A protein surface that mixes lysines with leucines and a phenylalanine poses two chemical problems at once. Its nonpolar groups are best hidden from water, while its charged groups give up water only at a cost, which a binder must repay with polar partners. The target here, a Lactobacillales protein containing a ribosomal protein eL8/eL30/eS12/Gadd45 domain, presented such a surface to an antibody Fv. All structures and reported effects came from computation, and none was measured.

Target sequence: MSKYVKYLQLMGLAQRAGKLLSGTEGVMKALRSGQVRLVIAAEDLSESARRNLEAKCQQANVAFMQLATSEEISQALGKKRSVLALTDQGFAKSFLKSKGHTTMQ

Starting design: VH: QVQLVQSGAEVKKPGASVKVSCKASGYDLTYLYIHWVRQAPGQGLEWIGEFDVFFGDVNYNEKFKSKATMTVDTSTNTAYMELSSLRSEDTAVYYCASSPIPGEGTGMAYWGQGTLVTVSS VL: DIQMTQSPSSLSASVGDRVTITCSASSSVNYLYWYQQKPGKAPKLLIYDASNLASGVPSRFSGSGSGTDYTFTISSLQPEDIATYYCQQDNLDSYTFGQGTKVEIK

Predicted structure:
Amino acid sequence: MSKYVKYLQLMGLAQRAGKLLSGTEGVMKALRSGQVRLVIAAEDLSESARRNLEAKCQQANVAFMQLATSEEISQALGKKRSVLALTDQGFAKSFLKSKGHTTMQ
Amino acid sequence: QVQLVQSGAEVKKPGASVKVSCKASGYDLTYLYIHWVRQAPGQGLEWIGEFDVFFGDVNYNEKFKSKATMTVDTSTNTAYMELSSLRSEDTAVYYCASSPIPGEGTGMAYWGQGTLVTVSS
Amino acid sequence: DIQMTQSPSSLSASVGDRVTITCSASSSVNYLYWYQQKPGKAPKLLIYDASNLASGVPSRFSGSGSGTDYTFTISSLQPEDIATYYCQQDNLDSYTFGQGTKVEIK
């Protein structure tokens, strides 16, 4: 079982709700306009791309995290993506607050 | 629109327990944060804890960790809070509140009507 | 834990007056909210993320601030604004309400 199953489900939900932007160019544009609450990048993003993206998030005072592979993210969103942005506080909060989440028994 | 309807007022003796219910309608409980907040007579608001239903995480205010137990039943779309070892100082109105659905849930946007719990000998 | 201190504890003002309430945090907070509570009623969210009006909230209410210092303003006090107002912080780990500010009409 992927340890990211609930995160990936949440990405799909955020996209259907119109609260997720994806793709590096779109995310960079949204960061400049102040729309972004959280940036998520794939764990397999190249080191130079990660450093550039993380620096832009820091300049914009926007949280940055990495989770899942580009393939897993792409399957969750239904298109080839390795970078996404959440534009909604509620969704961003859910990703950021996740700690040790497992199936409850 | 999320609606939260709480169970009715309770009168309890010191040492007893009470379980307050909070039934959500208009939205699936799974996609809510459920908060419990109390207000003693003439006093301010006091946060008891938060249930992140989607991830199944419970986060208590340290003051209430040994007093309150929060649970959910997603099959009935209902959240619960049980208060144990009641004392007179636990007399208060207890609210459930929600940060409903990601995308619309910022702050405690929806509140139940409150449940008065009176603890007296 | 983050402590939230509101000032003043109470105030009395005339209809049409500008009312200002401050909320000071013991350390920087992630998200700040303002609530209105009328006697016998549940609180009502007015302002989220420091400065955004909740749906259906009149434009005479506003909020500003960042870090540790936040301000809530009623630009022209109306009779229906008699209530207690609370700030509340969300640091993703815990929630803390201020002690409340009771607003009355002279």
């Amino acid at each position: 079982m992927s340890k990211y199953v609930k995160y990936l489900q949440l990405m799909g939900l955020a996209q259907r709700a119109g609260k997720l932007l994806s793709g590096t160019e779109g995310v960079m544009k949204a960061l400049r306009s102040g729309q972004v609450r959280l940036v998520i990048a794939a764990e397999d993003l190249s080191e130079s791309a990660r450093r550039n993206l993380e620096a832009k998030c820091q300049q914009a005072n926007v949280a940055f995290m990495q989770l899942a592979t580009s393939e897993e993210i792409s399957q969750a969103l239904g298109k080839k993506r390795s970078v996404l942005a959440l534009t909604d506080q509620g969704f961003a909060k859910s990703f950021l607050k996740s700690k040790g989440h497992t199936t409850m028994q | 629109q999320v609606q939260l309807v709480q169970s009715g007022a309770e009168v309890k003796k010191p040492g007893a327990s009470v379980k307050v219910s909070c039934k959500a309608s208009g939205y699936d409980l799974t996609y809510l944060y459920i908060h419990w907040v109390r207000q003693a007579p003439g006093q301010g608001l006091e946060w008891i804890g938060e249930f992140d239903v989607f991830f199944g995480d419970v986060n208590y205010n340290e003051k209430f960790k040994s007093k309150a137990t929060m649970t959910v039943d997603t099959s009935t779309n209902t959240a619960y809070m049980e208060l144990s070892s009641l004392r007179s100082e636990d007399t208060a109105v207890y609210y459930c509140a929600s940060s409903p659905i990601p995308g619309e849930g910022t702050g405690m946007a929806y509140w139940g009507q409150g449940t008065l719990v009176t603890v007296s000998s | 834990d983050i402590q939230m201190t509101q000032s003043p504890s109470s105030l009395s003002a005339s209809v049409g007056d500008r009312v200002t309430i401050t909320c000071s945090a013991s350390s920087s907070v992630n998200y700040l909210y303002w609530y209105q509570q009328k006697p016998g009623k549940a609180p009502k969210l007015l302002i989220y993320d420091a400065s955004n009006l909740a749906s259906g909230v009149p434009s005479r209410f506003s909020g500003s601030g960042s870090g540790t210092d936040y301000t809530f303003t009623i630009s022209s006090l109306q009779p229906e604004d008699i209530a207690t107002y609370y700030c509340q912080q969300d640091n993703l780990d815990s929630y803390t309400f201020g002690q409340g500010t009771k607003v009355e009409i002279k």

Residues are numbered sequentially along each chain. Binder residues carry VH or VL, and those without a prefix belong to the target.

In the starting model, VH Tyr31, VH Phe54 and VH Phe55 covered the helix bearing Lys6, Leu10 and Leu13. A second helix offered Phe91 to VH Pro102 and Gln89 to VL Tyr31 and VL Tyr33. Salt bridges joined VH Glu50 to Lys97, VL Asp90 to Lys93 and VL Asp49 to Arg37. This design was the initial reference, meaning the best so far, on which each step was built and against which it was judged.

When VH Phe54→Glu was introduced, predicted binding declined sharply. The ring, in CDR-H2, had rested against Lys6 and Leu10 while its backbone hydrogen-bonded to Lys6. The variant had no reliable pose. Although glutamate could in principle pair with lysine, it probably made a poor cover for the leucine.

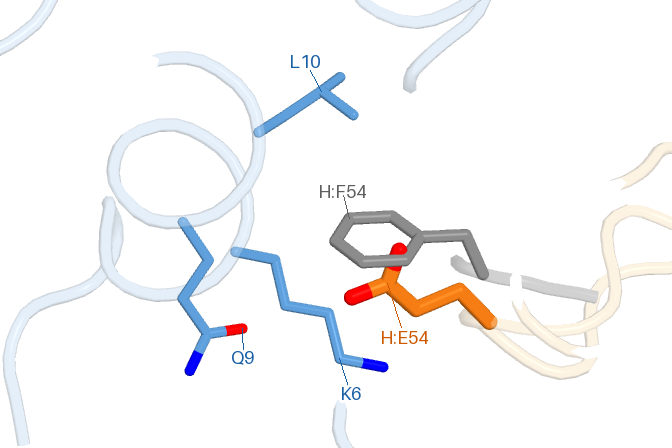
VH Phe54→Glu is laid onto the earlier pose by Lys6, Gln9 and Leu10, with the old side chain gray, the new one orange and target residues blue. Only one of the repeated predictions is pictured each time, with dashes for its possible hydrogen bonds; the text follows the consensus of the predictions, so the two can differ.

With VH Gly56→Asp/VH Asp57→Thr/VH Pro102→Phe/VL Leu92→Ile, the binder was predicted to grip the target about as well as before. VH Phe102 still lay against Phe91. In CDR-L3, VL Ile92 kept the packing and backbone hydrogen bond with Lys97, trading Lys93 for Leu96. Neither new CDR-H2 residue made steady contact, and VL Tyr95 lost its hydrogen bond to Lys93. Nonpolar contacts had apparently been exchanged for comparable ones, and the reference stood.

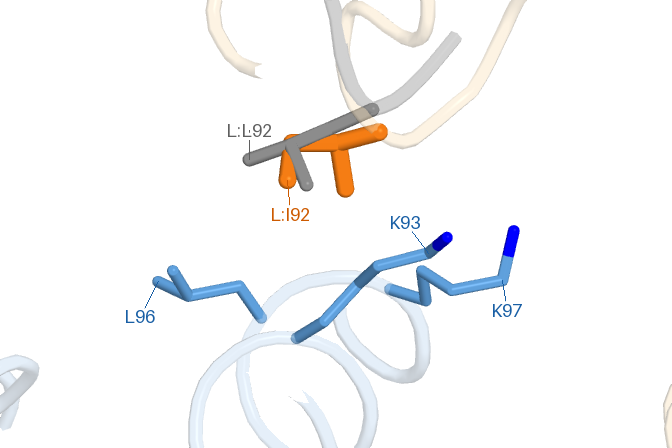
VL Leu92→Ile is shown with Lys93, Leu96 and Lys97.

For VH Pro102→Thr/VL Tyr31→Lys/VL Tyr33→Lys/VL Tyr95→Gln, computed binding suffered badly. The step replaced the partner of Phe91, both CDR-L1 tyrosines at Gln89 and a tyrosine hydrogen-bonded to Lys93. No dependable complex emerged. Adding lysines near an already basic surface may have compounded the loss of the rings.

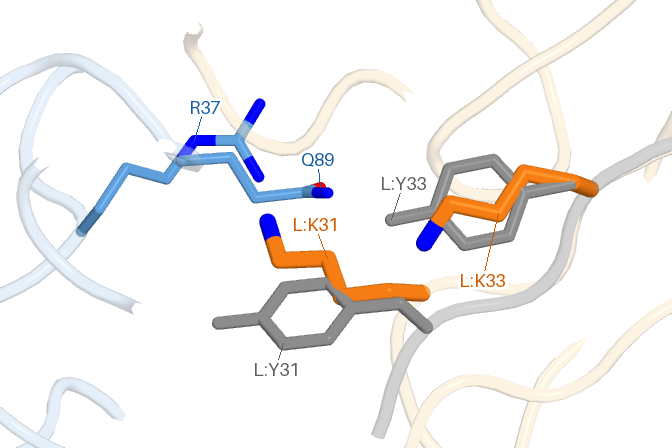
VL Tyr31→Lys/VL Tyr33→Lys is laid onto the earlier pose near Arg37 and Gln89.

Under VH Phe51→Leu/VH Pro102→Arg/VH Gly103→Leu/VH Gly105→Arg, modelled binding was far worse. VH Phe51 had made no steady contact, while the two CDR-H3 glycines had only grazed Asp88, Gly90 and Phe91. The variant's placement was uncertain, but three large side chains, two of them positive, may have disturbed the loop's approach to the helix.

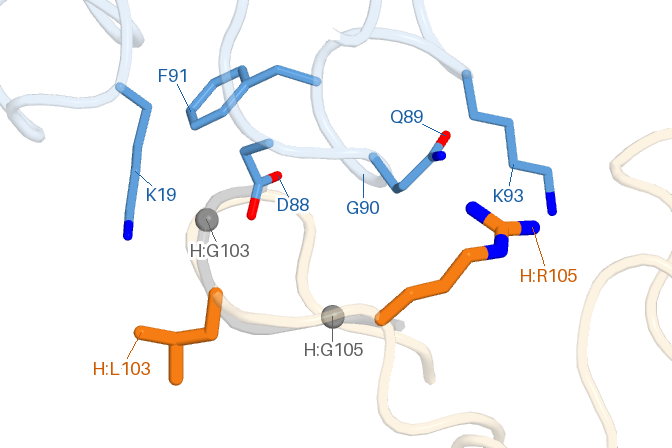
VH Gly103→Leu/VH Gly105→Arg is shown near Asp88, Gly90, Phe91 and Lys93.

VH Asp57→Glu/VH Gly103→Tyr/VH Thr106→Leu/VL Asp49→Glu rendered the binder much less potent in the prediction. The three VH positions had touched the target only lightly, and VL Asp49 had paired with Arg37. Both acidic replacements conserved charge, so bulk in CDR-H3 was a plausible cause, although without a trustworthy pose it could not be singled out.

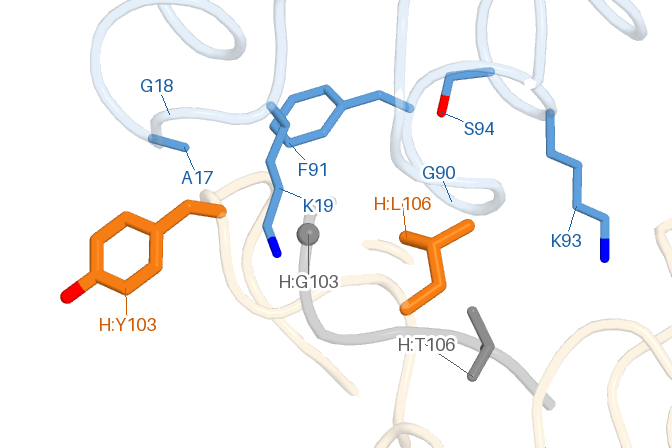
VH Gly103→Tyr/VH Thr106→Leu is shown near Lys19, Gly90, Phe91 and Lys93.

When VH Tyr31→Leu/VH Tyr33→Trp/VL Asp93→Lys/VL Tyr95→Arg was introduced, predicted binding declined. In CDR-H1, VH Leu31 lost the tyrosine's contact with Leu13, whereas VH Trp33 kept a hydrogen bond to Ser94 and lay against both Lys93 and Lys97. VL Lys93, like the aspartate before it, merely brushed Lys97. VL Arg95 put a positive charge beside the target's Lys93 in place of a hydrogen bond. That repulsion and the uncovered leucine probably outweighed anything the tryptophan offered.

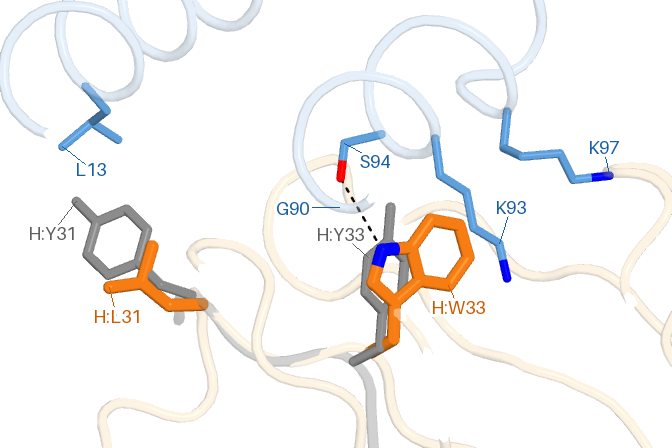
VH Tyr33→Trp/VH Tyr31→Leu is shown with Leu13, Lys93, Ser94 and Lys97.

With VH Tyr31→Trp/VH Gly107→Asp/VL Asp49→Glu/VL Asp93→Ser, the predicted grip was worse. The step altered the partners of Leu13 and Arg37, along with two positions that had little or no target contact. The model could not place the variant with confidence, leaving the cause unresolved.

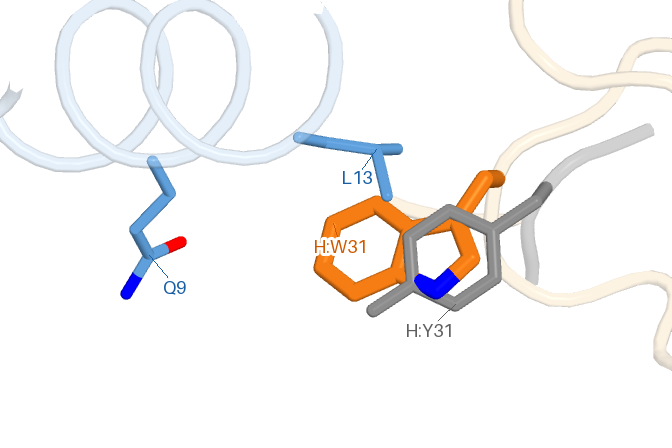
VH Tyr31→Trp is laid onto the earlier pose beside Gln9 and Leu13.

For VH Phe54→Lys, computed binding suffered greatly. No reliable arrangement replaced the ring's contacts with Lys6 and Leu10. Since either sign of charge had now done poorly as a single replacement, the likeliest requirement was the broad nonpolar face of phenylalanine.

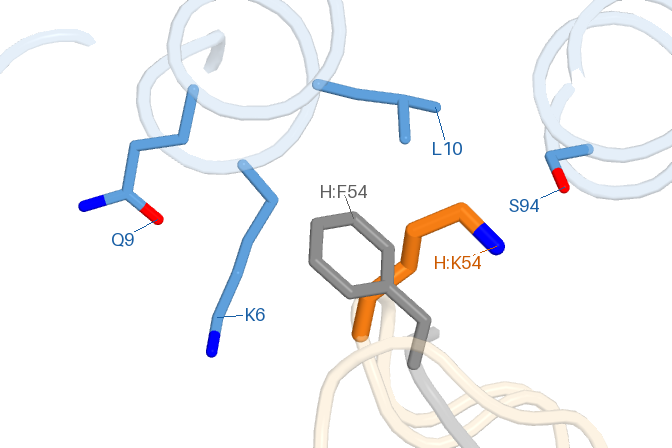
VH Phe54→Lys is shown near Lys6, Gln9, Leu10 and Ser94.

Under VH Pro102→Met/VH Gly103→Thr/VH Gly107→Ser/VL Tyr33→Ser, modelled binding was much worse, and the pose was uncertain. The replacements changed the residue on Phe91, removed the tyrosine bonded to Gln89 and took two glycines from CDR-H3. Every step replacing VH Gly103 had fared badly, suggesting a need for its small size or flexibility, though it was never changed alone.

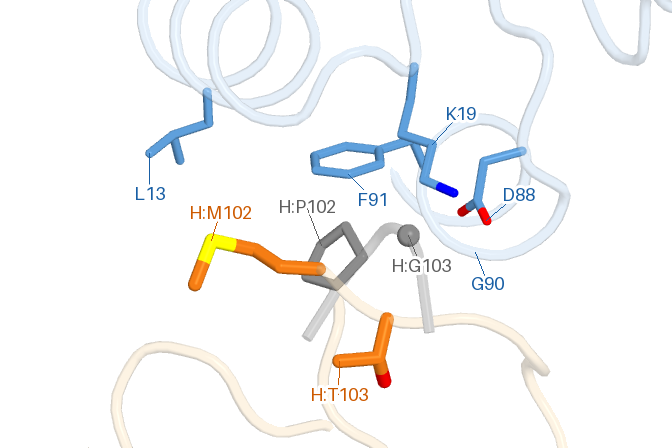
VH Pro102→Met/VH Gly103→Thr is shown near Asp88, Gly90 and Phe91.

VL Leu92→Val rendered the binder far less potent in the prediction. Leucine had lain against Lys93 and Lys97, with a backbone hydrogen bond to the latter, and the variant lacked a credible pose. Isoleucine, branched like valine, had been tolerated in combination, so the missing carbon probably mattered more than the branching.

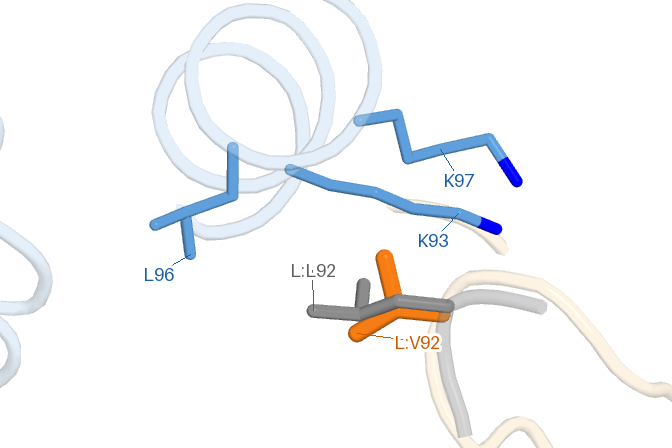
VL Leu92→Val is shown near Lys93, Leu96 and Lys97.

When VH Gly105→Val was introduced, predicted binding improved greatly. The glycine had grazed Gly90, and the valine itself made no steady target contact. Its CDR-H3 neighbours, however, gained them: VH Ile101 and VH Gly103 formed backbone-to-backbone hydrogen bonds with Phe91 and Gly90, respectively, and VH Glu104 formed a salt bridge with Arg37. VL Tyr95 lost its bond to Lys93. Valine restricts the backbone more than glycine does and may have favored a loop shape suited to the helix. This variant became the reference.

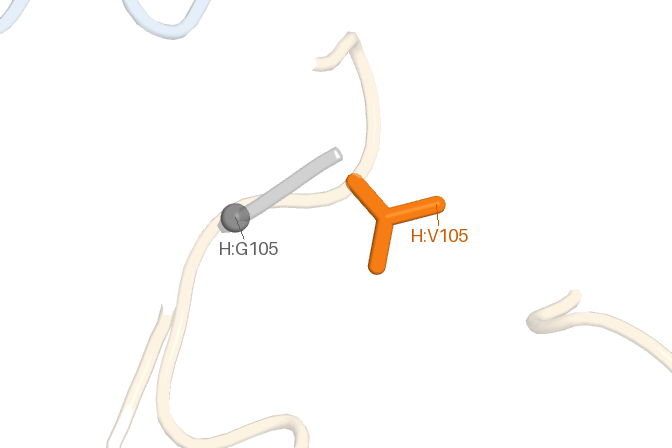
VH Gly105→Val is shown with the old binder laid onto the new pose and no target residue close enough to draw.

With VH Tyr31→Gly/VH Phe54→Met/VH Gly107→Val/VL Leu92→Phe, the predicted grip was far worse. The step removed the rings covering Leu13 and the Lys6, Gln9 and Leu10 patch, enlarged a glycine close to Lys93, and altered the leucine on Lys93 and Lys97. No dependable pose remained, and the loss could not be divided among the replacements.

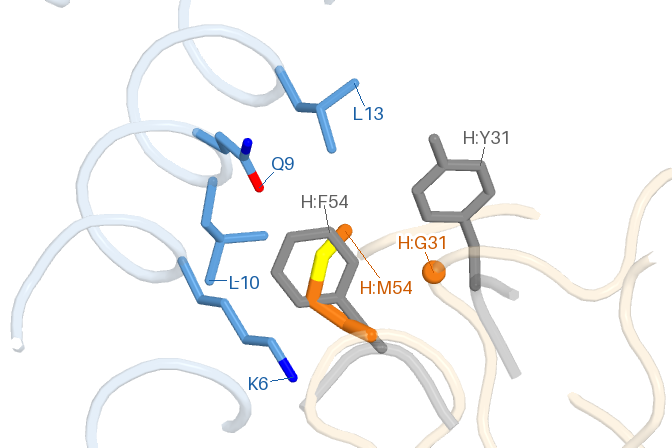
VH Phe54→Met/VH Tyr31→Gly is shown near Lys6, Gln9, Leu10 and Leu13.

For VL Asp93→Ser, computed binding improved. The CDR-L3 aspartate had made no steady contact, whereas the serine hydrogen-bonded to Ser98. VL Asp49 gained packing and a hydrogen bond with Gln89, and VH Glu104 exchanged packing on Asp88 for a backbone hydrogen bond. A small hydroxyl group apparently suited this edge better than an unpaired charge. The same replacement had appeared in a poorer variant earlier, but with three others and before VH Val105. It was now carried into the reference.

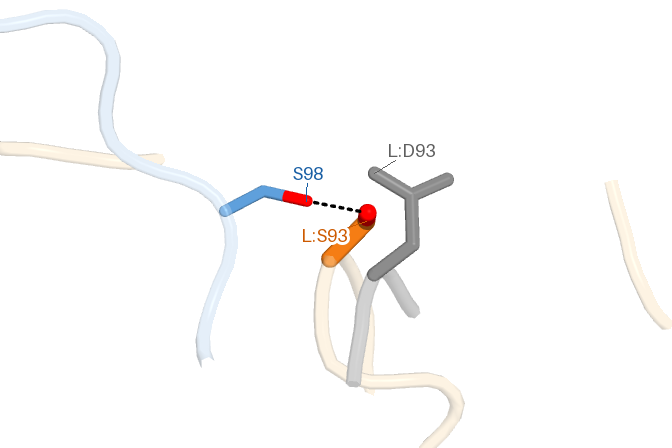
VL Asp93→Ser is shown with Ser98.

Under VL Tyr31→Asp, modelled binding was far worse. The tyrosine had rested on Gln89 and Lys93, which aspartate scarcely reached, and the newly gained interactions of VL Asp49 and VH Glu104 disappeared. A negative charge near lysine was evidently no substitute for a ring long enough to lie along both side chains.

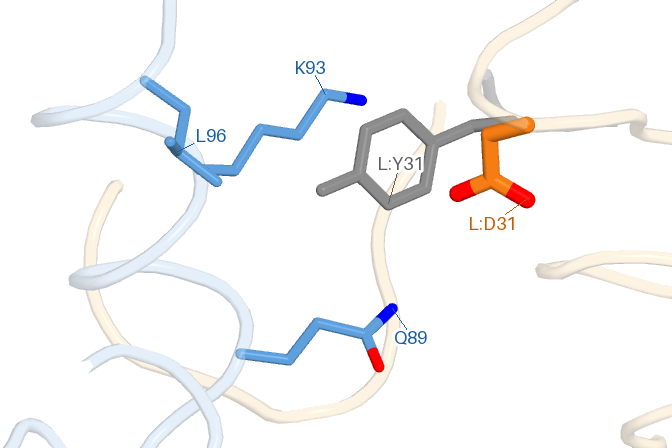
VL Tyr31→Asp is shown with Gln89, Lys93 and Leu96.

VL Asp90→Pro rendered the binder much less potent in the prediction. The CDR-L3 salt bridge with Lys93 vanished, and proline made no steady contact. Lys93 also lost its packing with VL Tyr31 and its hydrogen bond with VL Tyr33, while VH Thr106 lost a bond to Gln89. The aspartate probably held the lysine in place for its other partners, although proline may also have distorted the loop.

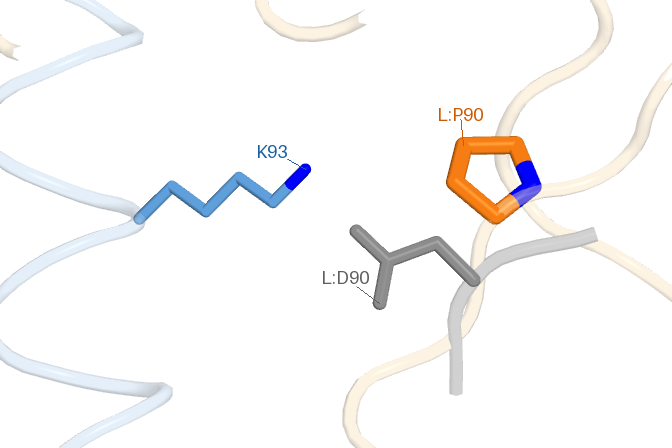
VL Asp90→Pro is shown with Lys93.

When VH Pro100→Arg/VH Pro102→Glu/VH Met108→Phe/VL Tyr33→Phe was introduced, predicted binding improved. Neither VH position 100 nor 108 made steady contact before or after, and VH Glu102 lay against Phe91 as proline had. VL Phe33, lacking a hydroxyl, gave up the hydrogen bond to Lys93. Elsewhere, VH Phe54 reached Leu13, VH Asn59 met His101 and the VH Ile101 backbone bonded to Ser94. Against these gains, VH Ile101 stopped packing on Phe91, and the bonds from VH Glu104 to Asp88 and VH Thr106 to Gln89 were lost. Removing two prolines may have let CDR-H3 settle differently, but the contacts did not clearly explain the gain. All four replacements entered the reference together.

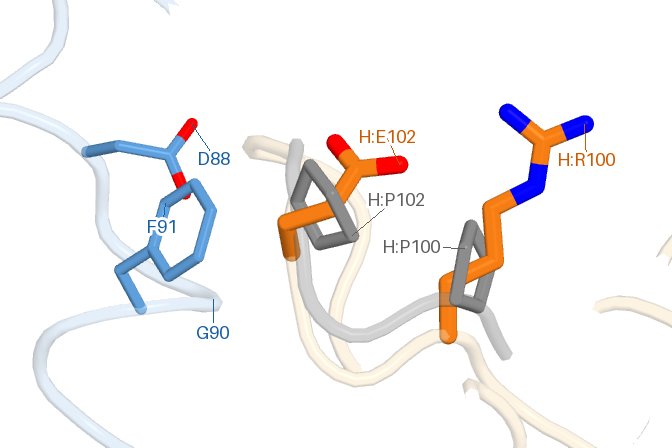
VH Pro102→Glu/VH Pro100→Arg is shown near Asp88, Gly90 and Phe91.

With VH Tyr31→Ile/VH Tyr33→Arg/VH Phe54→Ser/VH Asp57→Ser, the predicted grip was far worse. VH Ile31 and VH Ser54 lost the rings' contacts with the Lys6 to Leu13 helix. VH Ser57 lost the packing and hydrogen bonds that aspartate had by then developed along Lys99, Gly100 and His101. VH Arg33 bonded to Ser94 and the Gly90 backbone but brought its charge close to Lys93. The pose shifted, and a few new contacts, including VH Phe55 on Ser98, apparently could not compensate.

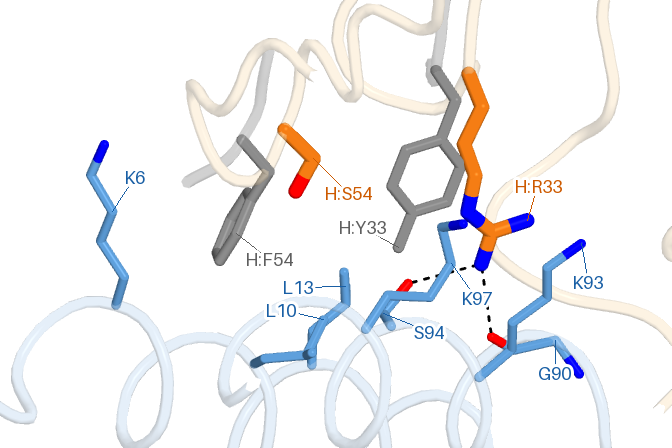
VH Tyr33→Arg/VH Phe54→Ser is shown with Lys6, Leu10, Leu13, Lys93 and Ser94.

The best design overall therefore carried VH Pro100→Arg/VH Pro102→Glu/VH Gly105→Val/VH Met108→Phe/VL Tyr33→Phe/VL Asp93→Ser. It had a confidently modelled interface and was predicted to bind far better than the start.

Final design: VH: QVQLVQSGAEVKKPGASVKVSCKASGYDLTYLYIHWVRQAPGQGLEWIGEFDVFFGDVNYNEKFKSKATMTVDTSTNTAYMELSSLRSEDTAVYYCASSRIEGEVTGFAYWGQGTLVTVSS VL: DIQMTQSPSSLSASVGDRVTITCSASSSVNYLFWYQQKPGKAPKLLIYDASNLASGVPSRFSGSGSGTDYTFTISSLQPEDIATYYCQQDNLSSYTFGQGTKVEIK

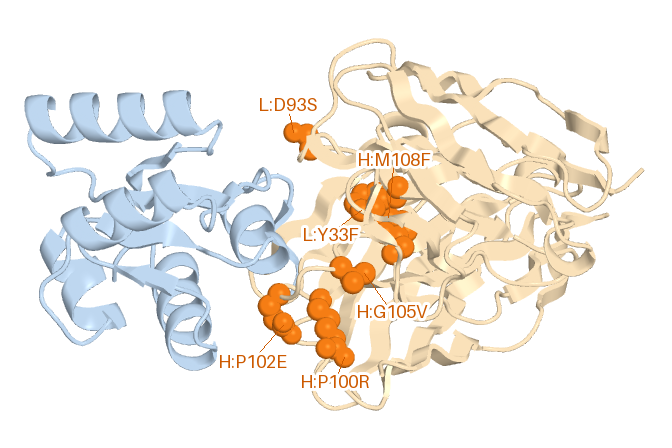
The final complex is shown with the target pale blue, the binder pale orange and the side chains that differ from the start as orange spheres.

For this target, the predictions favored aromatic cover over Lys6, Leu10 and Leu13, supplied by VH Phe54 with VH Phe55 and VH Tyr31, and another ring, VL Tyr31, across Gln89 and Lys93. They favored designs with acidic partners for the basic residues: VL Asp90 for Lys93, VH Glu50 for Lys97 and VH Glu104 for Arg37. Near Leu96 to Ser98, they preferred a leucine-sized side chain at VL 92 and a serine at VL 93. CDR-H3 did best with valine at VH 105 and glycine retained at VH 103, its backbone bonding to the stretch from Asp88 to Ser94.

The predictions disfavored charge at VH 54, shorter side chains at VL 31 or VL 92, and proline in place of the acid at VL 90. Less certainly, because these came only in combinations, they also argued against enlarging VH Gly103 or placing positive charge beside Lys93.